Variants of a minibinder against a Bacillota phosphoesterase

The starting design was an 81-residue minibinder that lay against a phosphoesterase from Bacillota. Its second strand paired with a strand of the target, the loop after it rested on a target loop, and its first helix covered a neighboring patch of hydrophobic and charged residues. All structures and binding outcomes described here were predicted by computer, and none was measured in an experiment.

Target sequence, possibly one domain of the protein: MKIRLGVVGDIHGNYRGLKQAVREMGRIETLLFTGDGYREISRLQDETDIDIDFRIEGVVGNCDFCSLFPTEQILCFGRYRVLLTHGHLYGVKSDLTRLGMVGREQKADLVVFGHTHEALCDDWYEVKLFNPGSLSAERSYRGPSYGIIEISDAGINPVINRL

Starting design: MRLEETYVQRLRLPNGAVVERRPRYDADANRRRPRSARELLRLFERLSRGFIRRAARRGLEFEFVFRVNLGGEDLESEYSR

Folding the sequences together gives this model.
């Protein structure tokens, strides 16, 4: 089994960047949205320049107004469990301890989060922690970025890509 | 007081895989949340529009199963195409 996911978040008004990221991702099964960009994600679903033929799963961020996404989700792709959360409820701007502990409690293989605007791929014990960074050039730590997650029988492997 | 939702999306992929999600809404963190099974269905259709169009074009079967607790009353609803 092979599944390819795109990951974006902290879009903060950069709809052009969102479209470019989606084009660069190529074929994906699902786009994961870590929050802070609900309006851009909603607009994307009506886009005519790009054939939006994948699922979108998302969460509400602290800056989202009127978002209808849940606070967080557990997503299962075969045997792999992914916790999708914005991270703002777990103090991720201070450190990743609470986020890592929640990931272990939920038996997540991967925690996908945002909020810090810093692209990150790291381990917390047996749990991978992954942040795609921000699509906002103004708010990105090291320039705008997005994520790709490859899932196969061999494992779950997140990667950061720069725009 | 609390809005709890279990949302199980089952998709029969060509390889037989089943994809499952379990969303959580937190009253203090969610400023806007669904208030009825009908609103929840509209939300899921809106957020899944591209997937639904792809599934229809590819002839894929799918099903959304909702379990929603609204003030102590459990509701289950199913949507499929």
């Amino acid at each position: 089994m092979k599944i390819r996911l795109g990951v974006v978040g902290d879009i903060h008004g950069n709809y052009r960047g969102l479209k470019q990221a989606v084009r660069e991702m190529g074929r994906i099964e699902t786009l994961l949205f870590t929050g802070d960009g609900y309006r851009e994600i909603s607009r994307l679903q009506d886009e005519t320049d790009i054939d939006i033929d994948f699922r979108i799963e998302g969460v509400v961020g602290n800056c989202d107004f009127c978002s209808l996404f849940p606070t967080e989700q557990i997503l299962c792709f075969g045997r792999y469990r992914v916790l999708l959360t914005h991270g703002h409820l777990y103090g991720v701007k201070s450190d990743l301890t609470r986020l890592g502990m929640v990931g272990r409690e939920q038996k997540a293989d991967l925690v996908v989060f945002g909020h810090t605007h810093e692209a990150l791929c790291d381990d917390w014990y047996e749990v991978k922690l992954f942040n795609p960074g921000s699509l906002s050039a103004e708010r990105s730590y090291r320039g705008p970025s997005y994520g790709i997650i490859e899932i196969s029988d061999a494992g779950i492997n997140p990667v950061i890509n720069r725009l | 007081m609390r809005l709890e939702e279990t949302y199980v999306q089952r998709l029969r992929l060509p390889n037989g895989a089943v994809v499952e999600r379990r969303p959580r809404y937190d009253a203090d963190a969610n400023r806007r949340r669904p208030r009825s099974a009908r609103e929840l269905l509209r939300l899921f259709e809106r957020l899944s529009r591209g997937f639904i169009r792809r599934a229809a074009r590819r002839g894929l079967e799918f099903e959304f199963v909702f379990r929603v607790n609204l003030g102590g009353e459990d509701l289950e609803s199913e949507y499929s195409r």

The first step swapped binder tyrosine 25 to leucine, which was predicted to impair binding severely. In the loop after the second strand, Tyr25 had rested against the target's Phe69 and Pro70. The variant could not be placed reliably, which suggested that leucine was a poor substitute for a broad aromatic face against those rings.

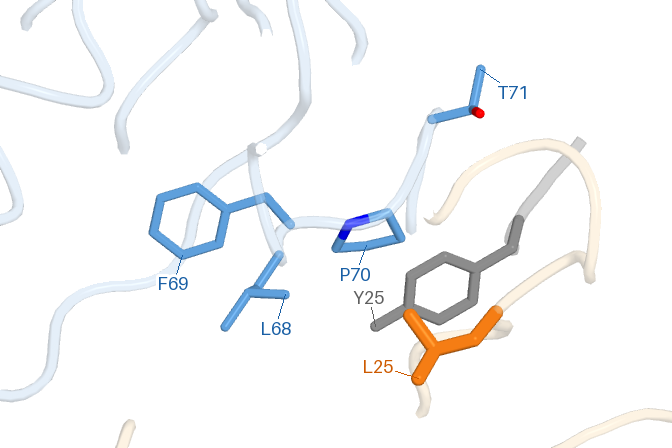
Tyrosine 25 to leucine near target Phe69 and Pro70, with the old side chain in gray, the new one in orange and target residues in blue. Throughout, dashed lines are the polar contacts of just the one model drawn; a bond that most other predictions lack is treated as absent in the text.

Glutamate 20 to proline and arginine 22 to tyrosine, made together in the second strand, came out behind the start in the prediction. The original residues had formed backbone hydrogen bonds with target Cys76 and Ile74, respectively, and the variant had no dependable pose. Proline lacks an amide hydrogen and may have disrupted the pairing, although this step did not separate the swaps.

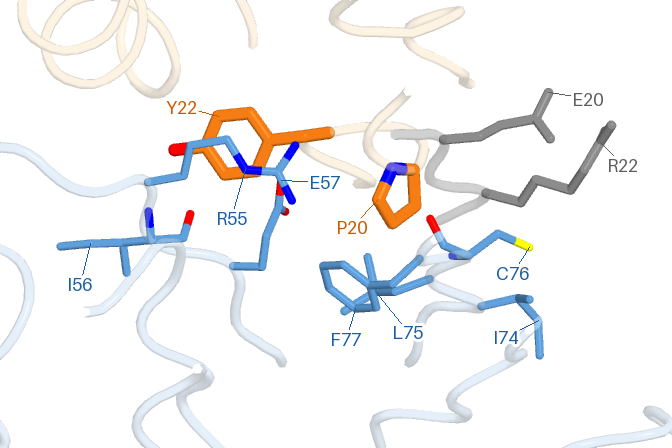
Glutamate 20 to proline and arginine 22 to tyrosine, laid onto the earlier pose beside target Ile74 and Cys76.

With arginine 21 changed to asparagine, the design was predicted to bind far more weakly. Arg21 had reached from the same strand to form a salt bridge with target Glu57 and a hydrogen bond with target Gln73. Asparagine is short and neutral, so it probably could not replace that pairing, and the binder's placement became uncertain.

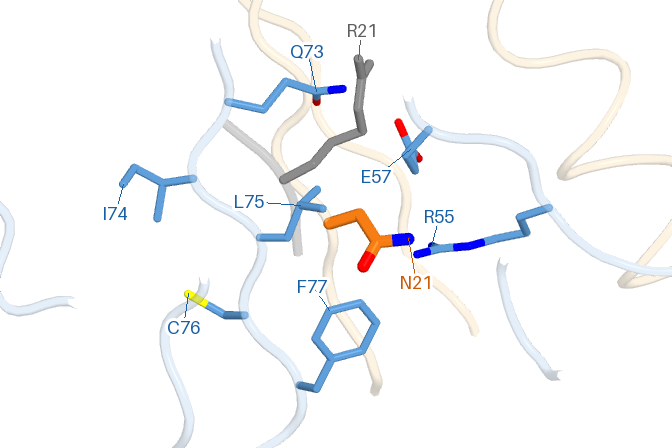
Arginine 21 to asparagine, laid onto the earlier pose near target Glu57 and Gln73.

Swapping aspartate 26 to glutamine was computed to be unfavorable. This loop residue had lain against target Thr71, with a hydrogen bond involving the backbone. Glutamine could in principle keep that bond, so its length or lack of charge may have unsettled the loop, but there was no trustworthy pose to check.

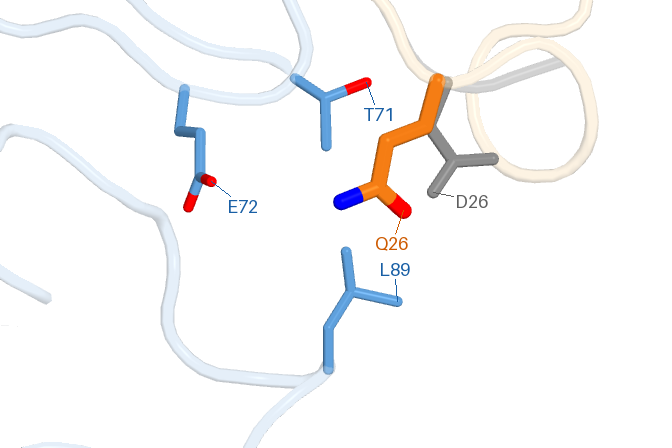
Aspartate 26 to glutamine beside target Thr71, Glu72 and Leu89.

Serine 48 to asparagine, in the helix, was predicted to improve binding. Ser48 had made no consistent contact, whereas the longer amide hydrogen-bonded to the backbone of target Ile56. The binder also shifted, bringing its Arg46 and Leu47 against target Leu68 while its Ala29 and Arg32 lost contacts. Either the bond or the new seating could have helped, and this variant became the best design so far.

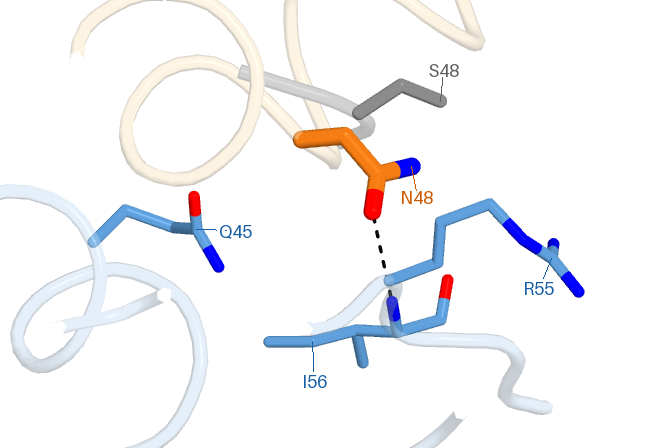
Serine 48 to asparagine with target Gln45, Arg55 and Ile56.

On that design, proline 23 to lysine made binding much less likely, by the model. Pro23, in the second strand, had nestled against target Pro70 and Gln73. No reliable complex emerged with lysine, perhaps because a flexible, charged chain supplied neither the compact packing nor the backbone restraint of the ring.

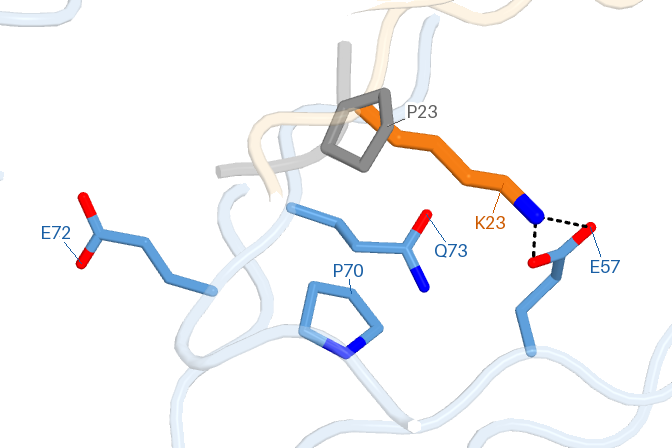
Proline 23 to lysine near target Pro70 and Gln73.

Valine 19 to tyrosine and glycine 50 to proline together came out ahead in the prediction. In the second strand, Val19 had touched only target Phe77. Tyr19 kept that contact, lay against target Glu57 and hydrogen-bonded to target Arg55 and Glu57, its ring and hydroxyl suiting a partly hydrophobic, partly charged surface. In the helix, Pro50 leaned on target Gln45, where glycine had made a backbone hydrogen bond, and binder Asn48 switched from target Ile56 to Arg55. The swaps were carried forward as a pair.

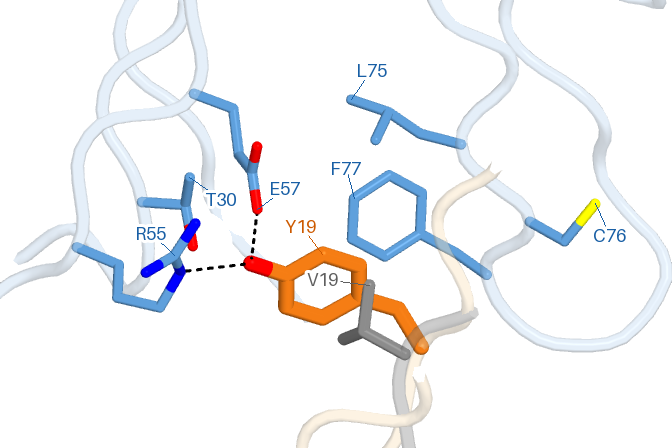
Valine 19 to tyrosine among target Arg55, Glu57 and Phe77.

The next step, tyrosine 19 to glutamine with leucine 47 to tryptophan, was computed to be strongly unfavorable. Gln19 still reached target Arg55 and Phe77 but lost Glu57. In the helix, Leu47 had covered target Leu68 and Phe69, while the bulkier tryptophan left Leu68 and spread onto target Tyr38, Ile41, Ser42, Gln45 and Ile56. The binder moved, and its Leu13 and Asn15 came away from target Glu29. The added contacts apparently did not make up for the losses.

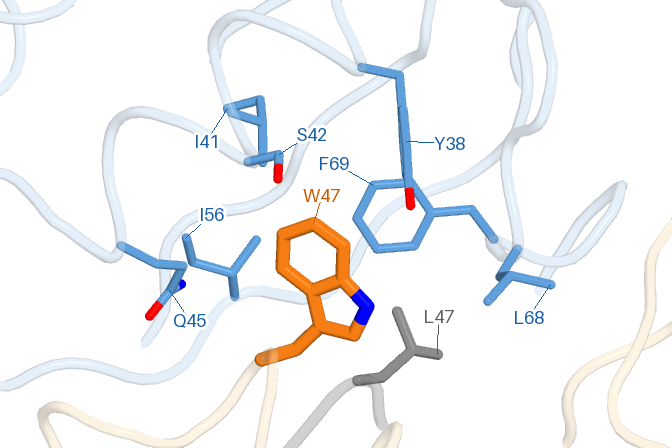
Leucine 47 to tryptophan with target Tyr38, Gln45, Ile56, Leu68 and Phe69.

A variant carrying arginine 22 to threonine and leucine 60 to asparagine was predicted to bind more weakly than the best design so far. Thr22 preserved the backbone bond to target Ile74 and removed a positive charge close to target Arg81. However, loop residue 60 no longer touched target Asp53, and binder Asn15 lost its hydrogen bond to target Glu29. These losses may have outweighed any relief from repulsion.

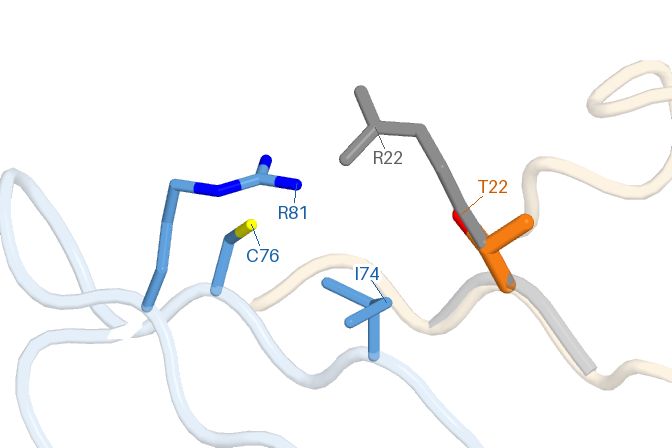
Arginine 22 to threonine beside target Ile74, Cys76 and Arg81.

Changing asparagine 48 to glutamine and arginine 54 to methionine, both in the helix, was predicted to impair binding greatly. Arg54 had hydrogen-bonded to the backbone of target Gln45, Ile52 and Phe54. Methionine, whose side chain cannot donate such bonds, merely rested on target Asp53. Gln48 traded target Arg55 for the backbone of target Ile56, and contacts with target Glu29 were lost. Removing arginine was a plausible cause, though not one isolated here.

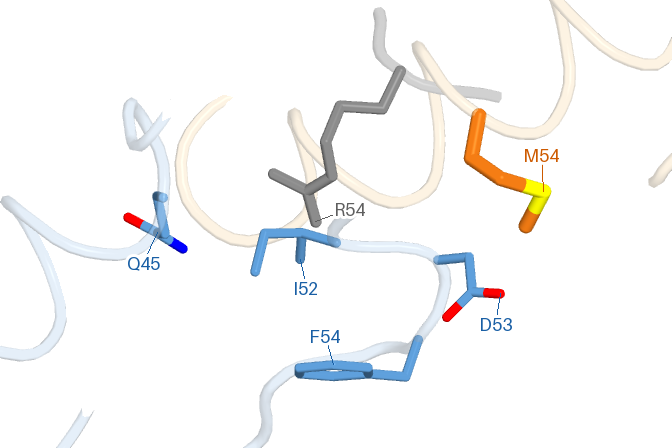
Arginine 54 to methionine with target Gln45, Ile52, Asp53 and Phe54.

Returning asparagine 48 to serine came out far behind in the prediction. Both side chains hydrogen-bonded to target Arg55. Elsewhere, binder Asn15 lost its bond to target Glu29 and binder Asn30 gained one to target Thr71. These small changes did not explain so large a drop.

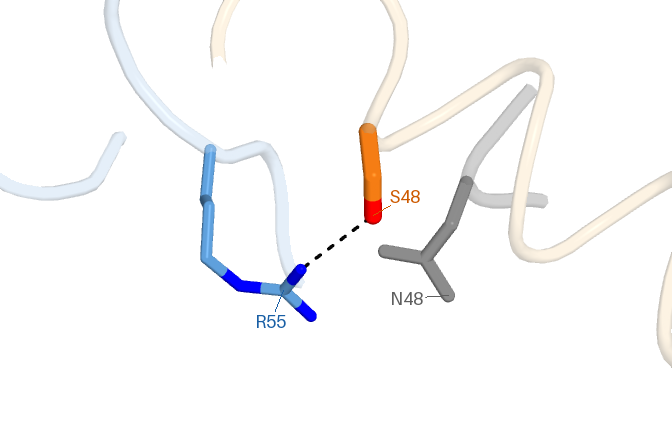
Asparagine 48 to serine beside target Arg55.

Tyrosine 19 to isoleucine left the design much less likely to bind, by the model. Isoleucine kept the hydrophobic contact with target Phe77 but had no hydroxyl to offer target Arg55 and Glu57. Binder Asn15 also parted from target Glu29, and binder Arg58 lost a salt bridge to target Asp51. This single swap supported the view that tyrosine contributed more than hydrophobic packing.

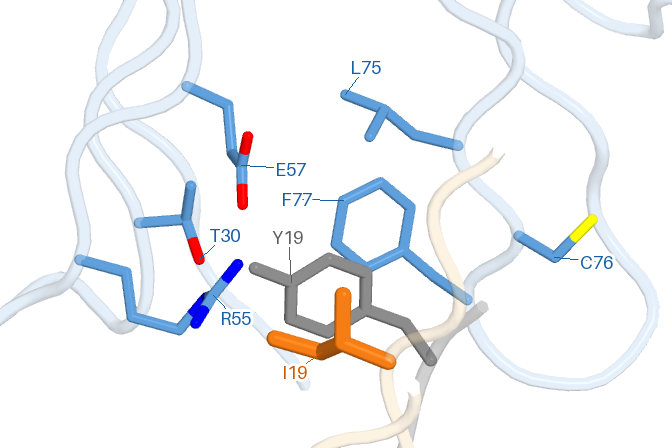
Tyrosine 19 to isoleucine among target Arg55, Glu57 and Phe77.

With asparagine 15 to serine and arginine 22 to tyrosine, the design was predicted to bind more tightly. Ser15, in the loop before the second strand, maintained the hydrogen bond to target Glu29. Tyr22 kept the backbone pairing, laid its ring over target Ile74 and Cys76, and removed the like charge near target Arg81. That packing may have helped, though neither swap was tested alone. It also pointed to Pro20 as the likelier problem in the earlier Tyr22 variant. Both swaps were kept.

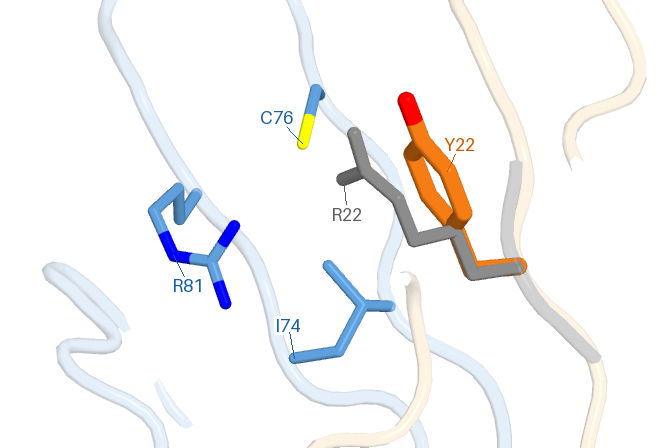
Arginine 22 to tyrosine beside target Ile74, Cys76 and Arg81.

Asparagine 48 to serine was then repeated on this background and was computed to be favorable, giving a new best design so far. Once again either residue hydrogen-bonded to target Arg55, so the contacts did not account for the result. The reversal could reflect the changes at binder positions 15 and 22, or variability in the prediction.

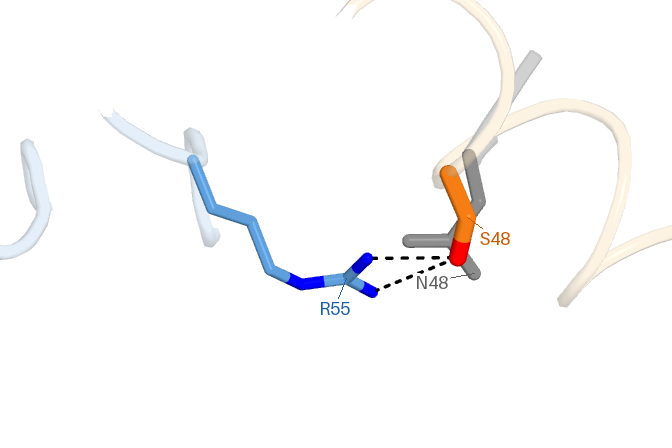
Asparagine 48 to serine, shown with target Arg55.

Methionine 1 to tyrosine was predicted to impair binding sharply. Neither residue made lasting contact from the binder's amino terminus, yet the pose shifted. Binder Leu11, Asn30 and Arg31 lost contacts with target Arg55, Phe65 and Ser67, respectively, while binder Gln9, Tyr19 and Pro23 gained others. Any effect was presumably indirect.

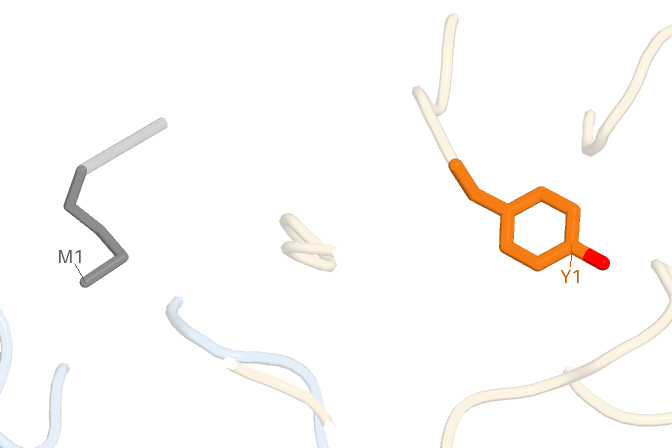
Methionine 1 to tyrosine, with the old binder laid onto the new pose and no target residue close enough to draw.

Arginine 54 to tyrosine was computed to be highly unfavorable. From the helix, Arg54 had lain along target Ile52 and hydrogen-bonded to the backbone of target Gln45 and Ile52. The variant found no convincing position on the target. As with methionine, the likely shortcoming was the absence of a long side chain able to donate to several backbone carbonyls.

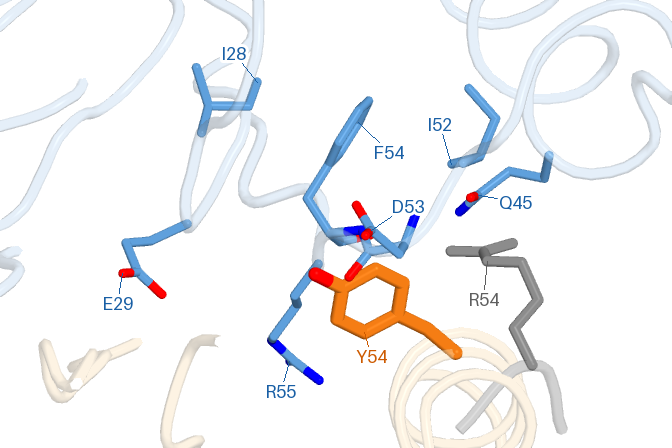
Arginine 54 to tyrosine, laid onto the earlier pose near target Gln45, Ile52 and Asp53.

Alanine 17 to serine plus arginine 24 to glutamate, at opposite ends of the second strand, came out far behind in the prediction. Ala17 had touched target Ile3. Arg24 had paired with the backbone of target Thr71 and Glu72 and formed a salt bridge with the latter. The variant could not be placed with confidence. Glutamate would be expected to repel target Glu72, although the more polar serine may also have contributed.

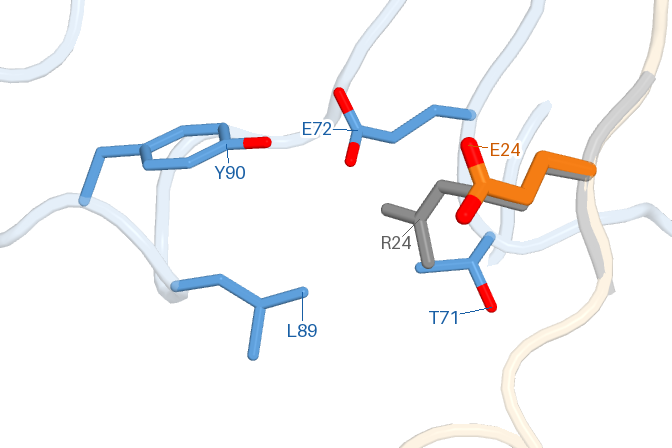
Arginine 24 to glutamate near target Thr71 and Glu72.

Proline 23 to valine gave a design predicted to bind more weakly. Valine retained the contact with target Pro70 and added target Gln73, but binder Arg24, Asn30 and Arg31 lost contacts with target Glu72, Phe65 and Ser67, respectively. Together with the lysine result, this suggested that proline helped set the shape of the strand's end and the following loop.

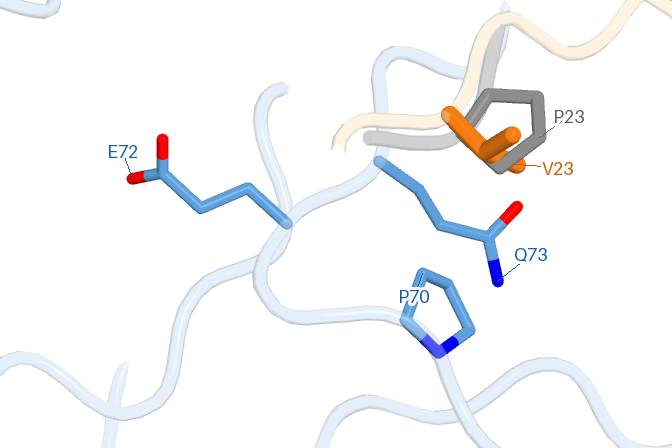
Proline 23 to valine with target Pro70, Glu72 and Gln73.

The best design overall carried Ser15, Tyr19, Tyr22 and Pro50, with position 48 back at its original serine. It was predicted to bind far more tightly than the start, and its interface was modelled with confidence.

Final design: MRLEETYVQRLRLPSGAVYERYPRYDADANRRRPRSARELLRLFERLSRPFIRRAARRGLEFEFVFRVNLGGEDLESEYSR

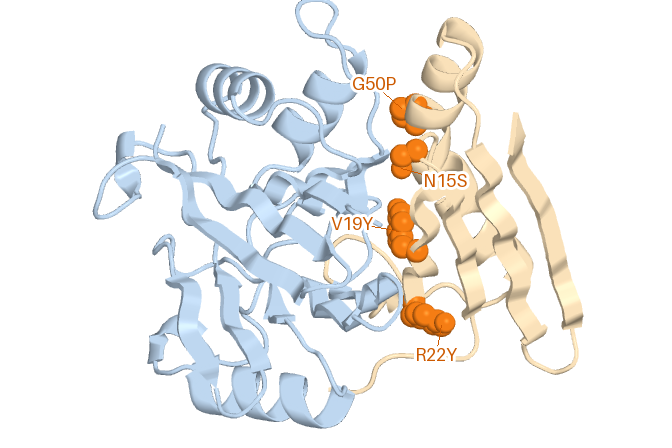
The whole final complex, with the target in pale blue, the binder in pale orange and side chains that differ from the start as orange spheres.

The predictions favored a binder whose second strand paired, through positions 20, 22 and 24, with the target backbone between Thr71 and Cys76. Along that strand they favored tyrosine at 19 to span target Phe77, Arg55 and Glu57, arginines at 21 and 24 to meet target Glu57 and Glu72, and proline at 23. An aromatic ring at binder position 25 suited target Phe69 and Pro70, with aspartate at 26 beside target Thr71. In the helix, the preferred design had leucine at 47 against target Leu68 and Phe69, and arginine at 54 to bond to the target backbone. Support for binder Ser15, Tyr22, Arg24, Leu47 and Pro50 came only from paired swaps, and the choice between serine and asparagine at 48 varied with the background.

The predictions disfavored aliphatic replacements for binder Tyr19 and Tyr25 and the loss of Arg21, Pro23 or Arg54. Less directly, they argued against proline at the backbone-paired position 20, an acidic residue facing target Glu72, and a much bulkier side chain at 47.